# Designing a minibinder along the strands of a transferase

The target is a transferase, or possibly one domain of it. Its binding site is a stretch of short strands and loops, where exposed backbone runs alongside hydrophobic and charged side chains.

Target sequence: MITEPDWNGRSSNPNGIVNIGENTKIRELVIINKPTEHETYIGNNCYLMNRCFVGHDCRIGNNVQLNPGCSVAGFVTINDYSCIGMNASIHQHSKIGKCCLIGAGSFFKGETPSGITWGGVPAKPIKVNNIGIERSDLSNNEKELIIHNAKLFIDRFKTSSNI

Starting minibinder, 80 residues: GEQVLDDNIKIKGNKITITAGDVILKVTLSVKNITAELEEVKPDSSIKLKARFFDKDGKQLMSVAITDKGQVMVEILPHH

Computed backbone of the complex, before any changes:
Amino acid sequence: MITEPDWNGRSSNPNGIVNIGENTKIRELVIINKPTEHETYIGNNCYLMNRCFVGHDCRIGNNVQLNPGCSVAGFVTINDYSCIGMNASIHQHSKIGKCCLIGAGSFFKGETPSGITWGGVPAKPIKVNNIGIERSDLSNNEKELIIHNAKLFIDRFKTSSNI
Amino acid sequence: GEQVLDDNIKIKGNKITITAGDVILKVTLSVKNITAELEEVKPDSSIKLKARFFDKDGKQLMSVAITDKGQVMVEILPHH
């Protein structure tokens, strides 16, 4: 269902567009909010599973999976091949890189580079999302770069947490 | 050409534009040739318009319903 944003003090733009790309599948009881600025965008080959919510002005890339009951707040960016776990919540203005996994029931806020598995309330980085990266249609060179940078991010997170 | 199924529903190739009140919805389907039909709507229903969209083989790809309040309900079915 395409609906108004529920946030107090914000109205949808009457000229705003909800744009759904090619081969994207939308299941029963999905709610997508109209934009407050210009566009709520969902790219190609996405799978929006039952009861998921897409907030106003989101930019969902290609090959993204939103699992049942997950909630994506307004102004969120989710890049290609990322997966949002069942009943996970994504805080407004968050930015999620390619090939990320947000674990079921997690609360994510902030920004993450590509290729990271996150989990918990609040969500913390757990590991490189090797399975998600390998299952993507990205080139082997891109996959290797994502894995390399994700490993560095995880190592820096562990080091910073010991300070 | 653009095909006009209804004042609220326009089809150009594999692209569908739905306008209902303050809703502007654009959907791109994965097939080149789509057919569409309006469903019969009961007079006392809160639904003003129902449409279904099919591929060349008659397989349903998408459905839409527009309410009296201008709400748009859409389902895009998984490819088999």

The starting binder meets the target mainly through strand 4, around its positions 23 to 28, and strand 8, around positions 70 to 77. Each mutant is made from the incumbent, the best design so far, and compared with it. All structures and outcomes here are computed predictions, untested in the laboratory.

## The loop after strand 4

What happens with S to N at position 30 of the binder?

Result: The mutant is expected to be a weaker binder. Binder S30 rests against target E22 and N23, and with asparagine there is no reliable bound arrangement. The larger amide may fit this spot less easily than a small hydroxyl.

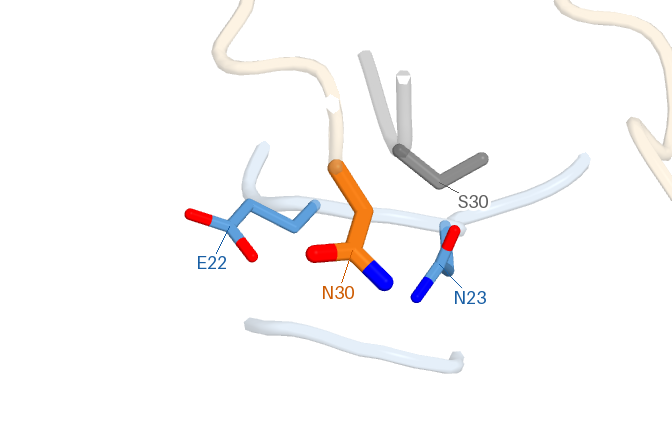
S to N at position 30 beside target E22 and N23, with the old side chain in gray, the new in orange and the target's residues in blue. Throughout, dashed lines are the polar contacts of just the one model drawn; the discussion ignores those that don't recur across predictions.

## Strand 8 beside target I26 and E28

How does E to D at position 75 fare?

Result: The modelled interface deteriorates. Binder E75 sits near another negative charge, target E28. Aspartate shortens the side chain but keeps the charge, so it probably leaves the repulsion unresolved. The mutant's placement is uncertain.

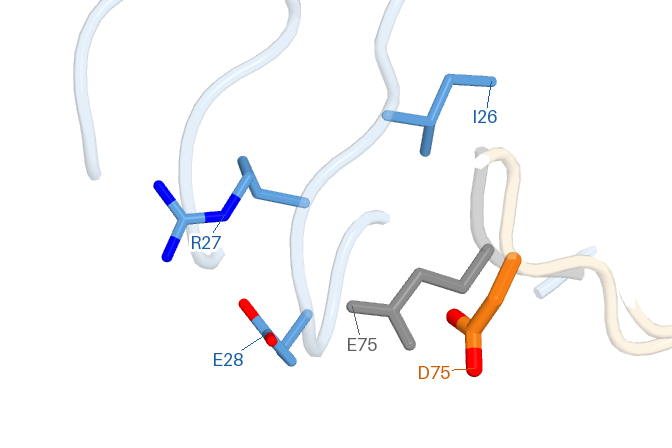
E to D at position 75, with target I26, R27 and E28.

What about I to M at position 76?

Result: A weaker binder is expected. Binder I76 lies against target I26, and their backbones hydrogen-bond. Methionine is also hydrophobic, but unbranched and more flexible, so it may support the strand less well. No dependable complex emerges.

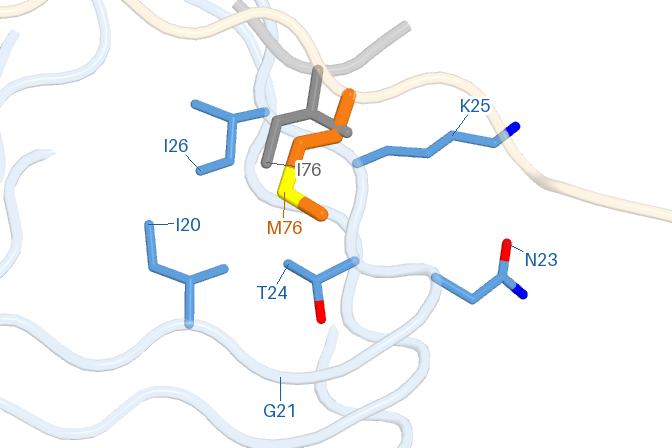
I to M at position 76, with target residues including I20, K25 and I26.

And I to W at position 76?

Result: This mutant is also expected to bind more weakly. Its position is too uncertain to tell whether the pairing with target I26 survives. Tryptophan may be too bulky, and both replacements suggest a preference for isoleucine's compact, branched shape.

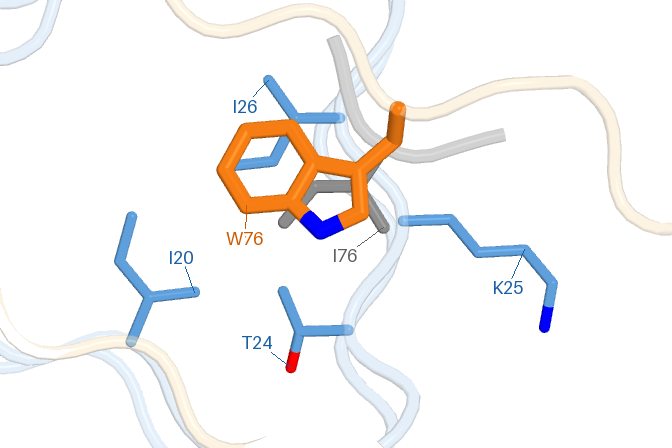
I to W at position 76, with target I20, T24, K25 and I26.

## A loop near target E22

What does N to Y at position 14 do?

Result: The modelled interface deteriorates sharply. Binder N14 only grazes target E22, yet the tyrosine mutant has no convincing placement. So slight a contact does not explain so large a loss.

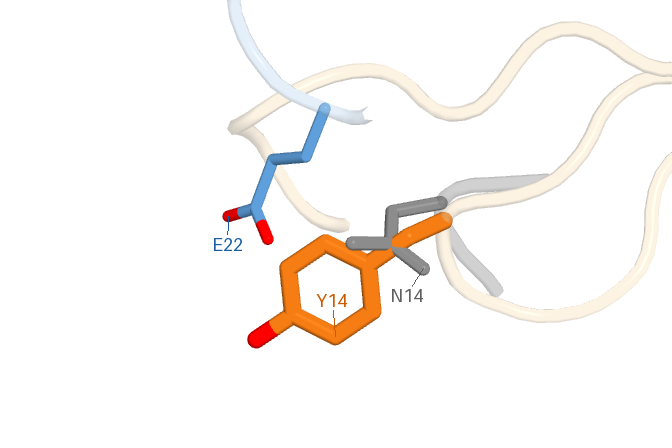
N to Y at position 14, with target E22.

## Side chains along strands 4 and 8

How does the design respond to I to A at position 24?

Result: It is expected to become a weaker binder. Binder I24 touches target N15 and I17 while its backbone bonds to target V18. Alanine offers less surface and favors strands less, either of which could explain why the mutant cannot be placed reliably.

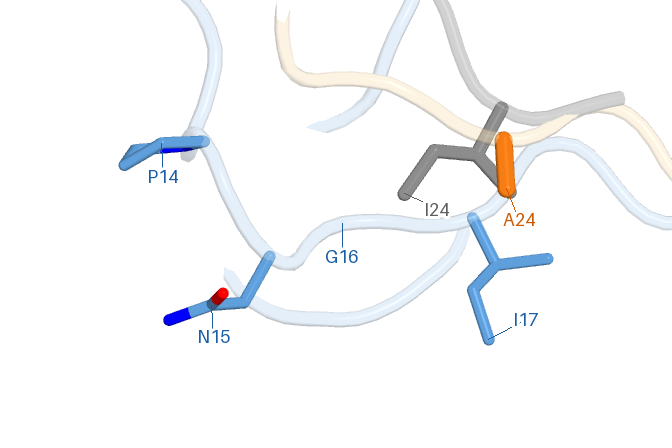
I to A at position 24, with target P14 through I17.

Just past strand 8, what follows from P to E at position 78?

Result: The modelled interface gets worse. Binder P78 leans on target K25. Glutamate could in principle pair with that lysine, but no trustworthy structure supports this. Proline's rigid ring may matter more here than an opposite charge.

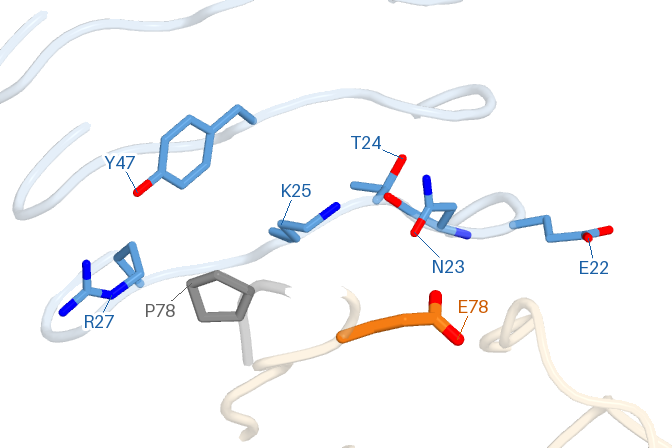
P to E at position 78, overlaid on the earlier design's pose, with target residues including K25 and R27.

Does L to I at position 25 make a difference?

Result: Yes, the mutant is predicted to be a weaker binder. Binder L25 nestles among target I2, V18 and I20. Isoleucine is the same size but branches closer to the backbone, and its fit is unresolved, suggesting that this hydrophobic patch is sensitive to shape.

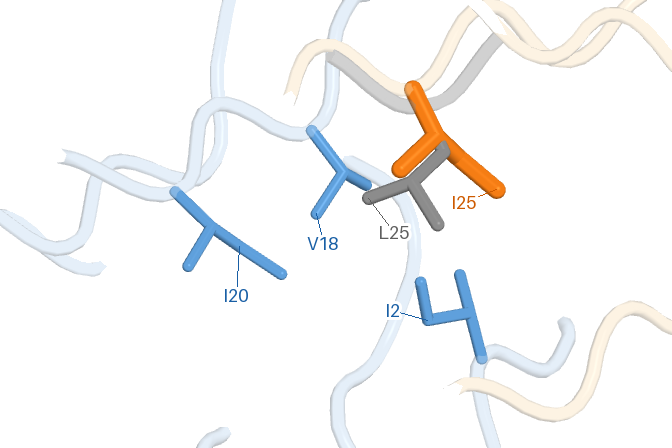
L to I at position 25, with target I2, V18 and I20.

What comes of reversing a charge, E to K at position 75?

Result: Weaker binding is expected. Lysine removes the like-charge pairing between binder E75 and target E28, but yields no well-defined complex. Target R27 is next door, so the mutation may trade one repulsion for another.

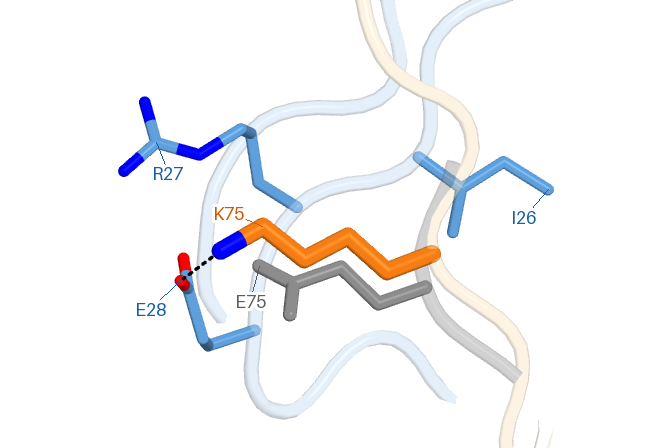
E to K at position 75, with target I26, R27 and E28.

How does L to Y at position 25 turn out?

Result: The mutant is expected to be a much weaker binder. Leucine's fit against target I2, V18 and I20 gives way to an uncertain arrangement. A broad ring with a polar tip is probably a poor match for these aliphatic side chains.

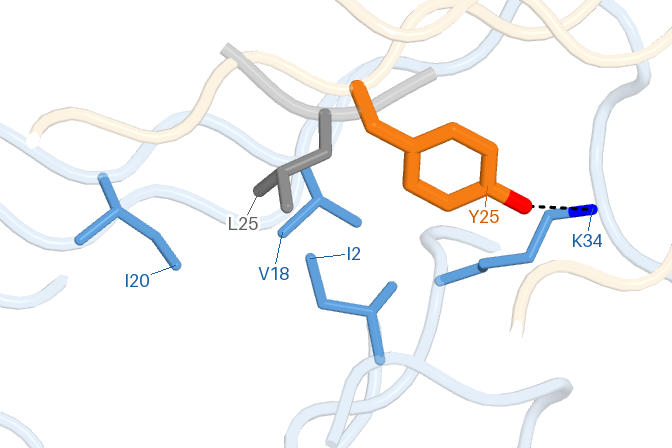
L to Y at position 25, with target I2, V18, I20 and K34.

What is the effect of L to H at position 77?

Result: The modelled interface deteriorates. Binder L77, on strand 8, only brushes target K25, and the histidine mutant has no clear bound position. The contacts leave this loss unexplained.

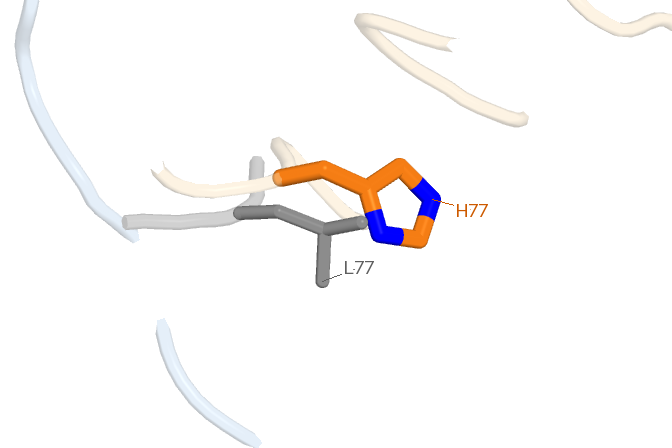
L to H at position 77, with no target residue near enough to draw.

Where does I to L at position 24 lead?

Result: To a design expected to bind more weakly. Isoleucine's contacts with target N15, I17 and V18 cannot be confirmed for leucine. Since alanine also falls short, isoleucine's strand-favoring branch near the backbone may be what counts.

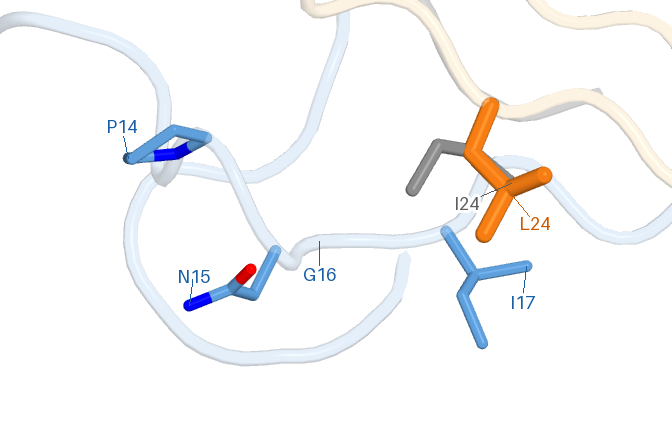
I to L at position 24, with target P14 through I17.

What happens with K to F at position 26?

Result: The modelled interface deteriorates badly. Binder K26 lies across target I17 and forms backbone hydrogen bonds with target V18 and I20. Phenylalanine leaves the docking in doubt, perhaps because a rigid ring cannot follow the surface as lysine's flexible chain does.

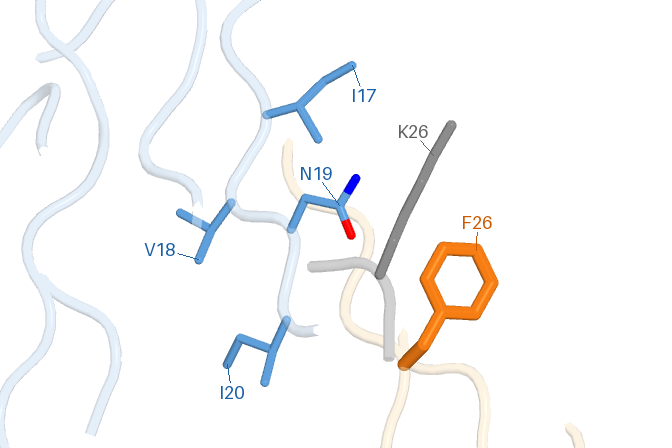
K to F at position 26, with target I17 through I20.

How does E to L at position 75 compare?

Result: The mutant is expected to be a stronger binder and replaces the starting design as the incumbent. Where glutamate faced a like charge, binder L75 settles against target R27 and E28. Elsewhere, binder D22 loses contact with target P14.

Aspartate and lysine both do worse than glutamate here, which suggests that adjacent opposite charges on the target make either charge awkward. Neutral leucine can rest against the hydrocarbon stems of both residues without repelling either.

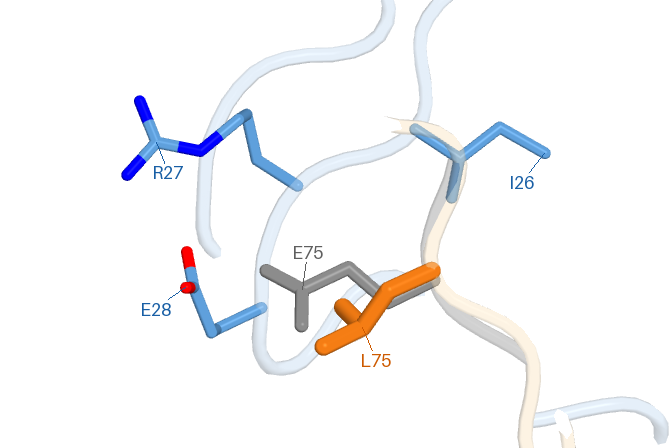
E to L at position 75, with target I26, R27 and E28.

## Backbone pairing at target I20 and K34

With L75 carried forward, what does T to S at position 28 do?

Result: The modelled interface improves greatly, and this mutant becomes the incumbent. Serine keeps threonine's backbone hydrogen bond to target I20 and its contact with target E22, but the binder as a whole shifts. Binder D22 and I24 gain backbone hydrogen bonds with target G16, and binder K26 reaches target N19.

Binder D22 also escapes the like charge of target E4, while binder V23 and I24 give up contact with target I2 and I17, respectively. Removing threonine's methyl group may let the strand settle into longer backbone pairing, although the contacts at position 28 do not show why.

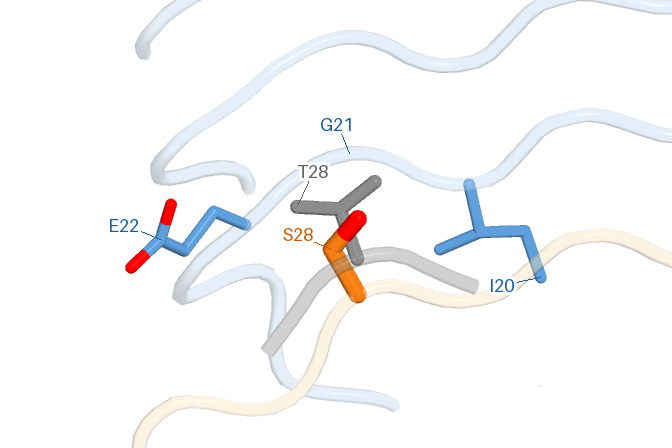
T to S at position 28, with target I20, G21 and E22.

With S28 and L75 in place, what about G to E at position 70?

Result: A much weaker binder is expected. In the incumbent, binder G70 makes a backbone hydrogen bond with target K34, whereas glutamate finds no lasting contact. The binder shifts, losing its backbone bonds to target G16 and its contact with target N19.

Binder N14 gains a hydrogen bond to target E22, and the contacts with target I2 and I17 return, but these apparently do not compensate. The incumbent's arrangement may need glycine's small size or backbone freedom.

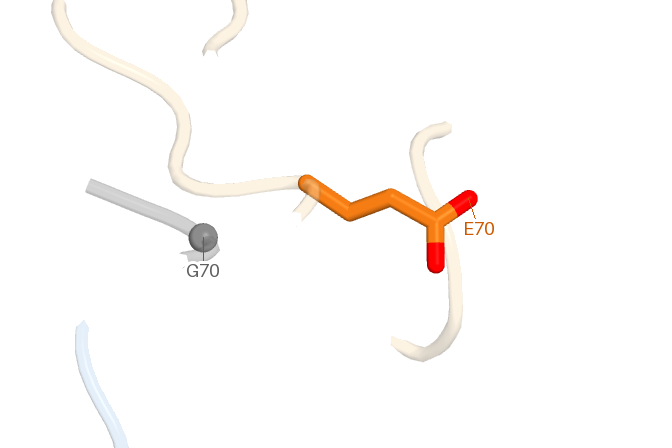
G to E at position 70, with the earlier binder overlaid on the mutant's pose and no target residue near enough to draw.

## The patch at target V18 and I20

What follows from L to D at position 25?

Result: The modelled interface deteriorates severely. The incumbent's L25 covers target V18 and I20, and with aspartate no credible complex emerges. Burying a charge against these nonpolar residues is likely to be costly.

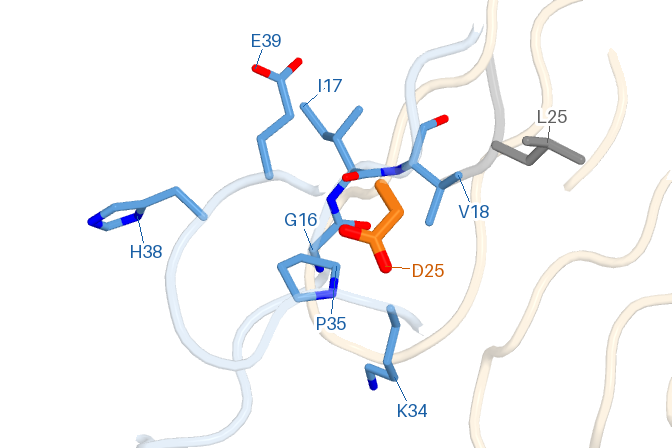
L to D at position 25, overlaid on the earlier design's pose, with target residues including I17, V18 and K34.

## The whole interface

The best design carries T to S at position 28 and E to L at position 75. It has a confidently modelled interface and is expected to be a much stronger binder than the start.

Final sequence: GEQVLDDNIKIKGNKITITAGDVILKVSLSVKNITAELEEVKPDSSIKLKARFFDKDGKQLMSVAITDKGQVMVLILPHH

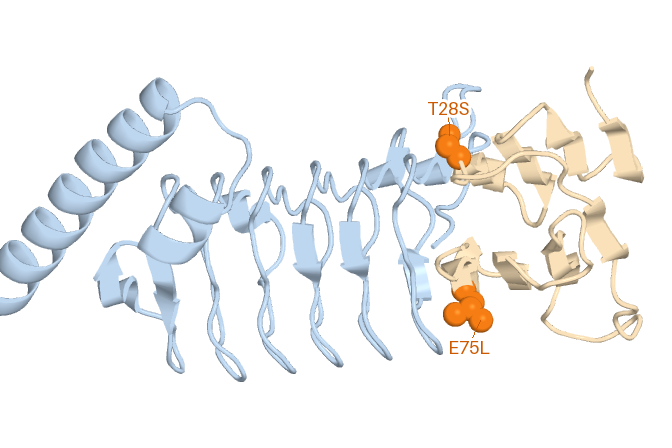
The final complex, with the target in pale blue, the binder in pale orange and the side chains changed from the start as orange spheres.

The predictions favor a binder that pairs backbone with backbone. Binder D22, I24, K26 and S28 hydrogen-bond along target G16, V18 and I20. On strand 8, binder G70, V72 and I76 pair with target K34, I32 and I26, respectively.

Around that framework, they favor particular hydrophobic shapes: isoleucine at binder positions 24 and 76, leucine at 25 over target V18 and I20, and leucine at 75 against target R27 and E28. Flexible lysine suits binder position 26, small serine suits 28 and 30, glycine suits 70 and proline suits 78. Binder N14 and L77 are preferred to the replacements tried, for reasons their contacts do not reveal.

The predictions argue against the aromatic replacements at binder positions 25, 26 and 76, either charge at 75, and acidic side chains at 25, 70 and 78. Even swapping leucine and isoleucine at 24 or 25 is expected to weaken binding, so this target appears to ask for a matching shape as well as matching chemistry.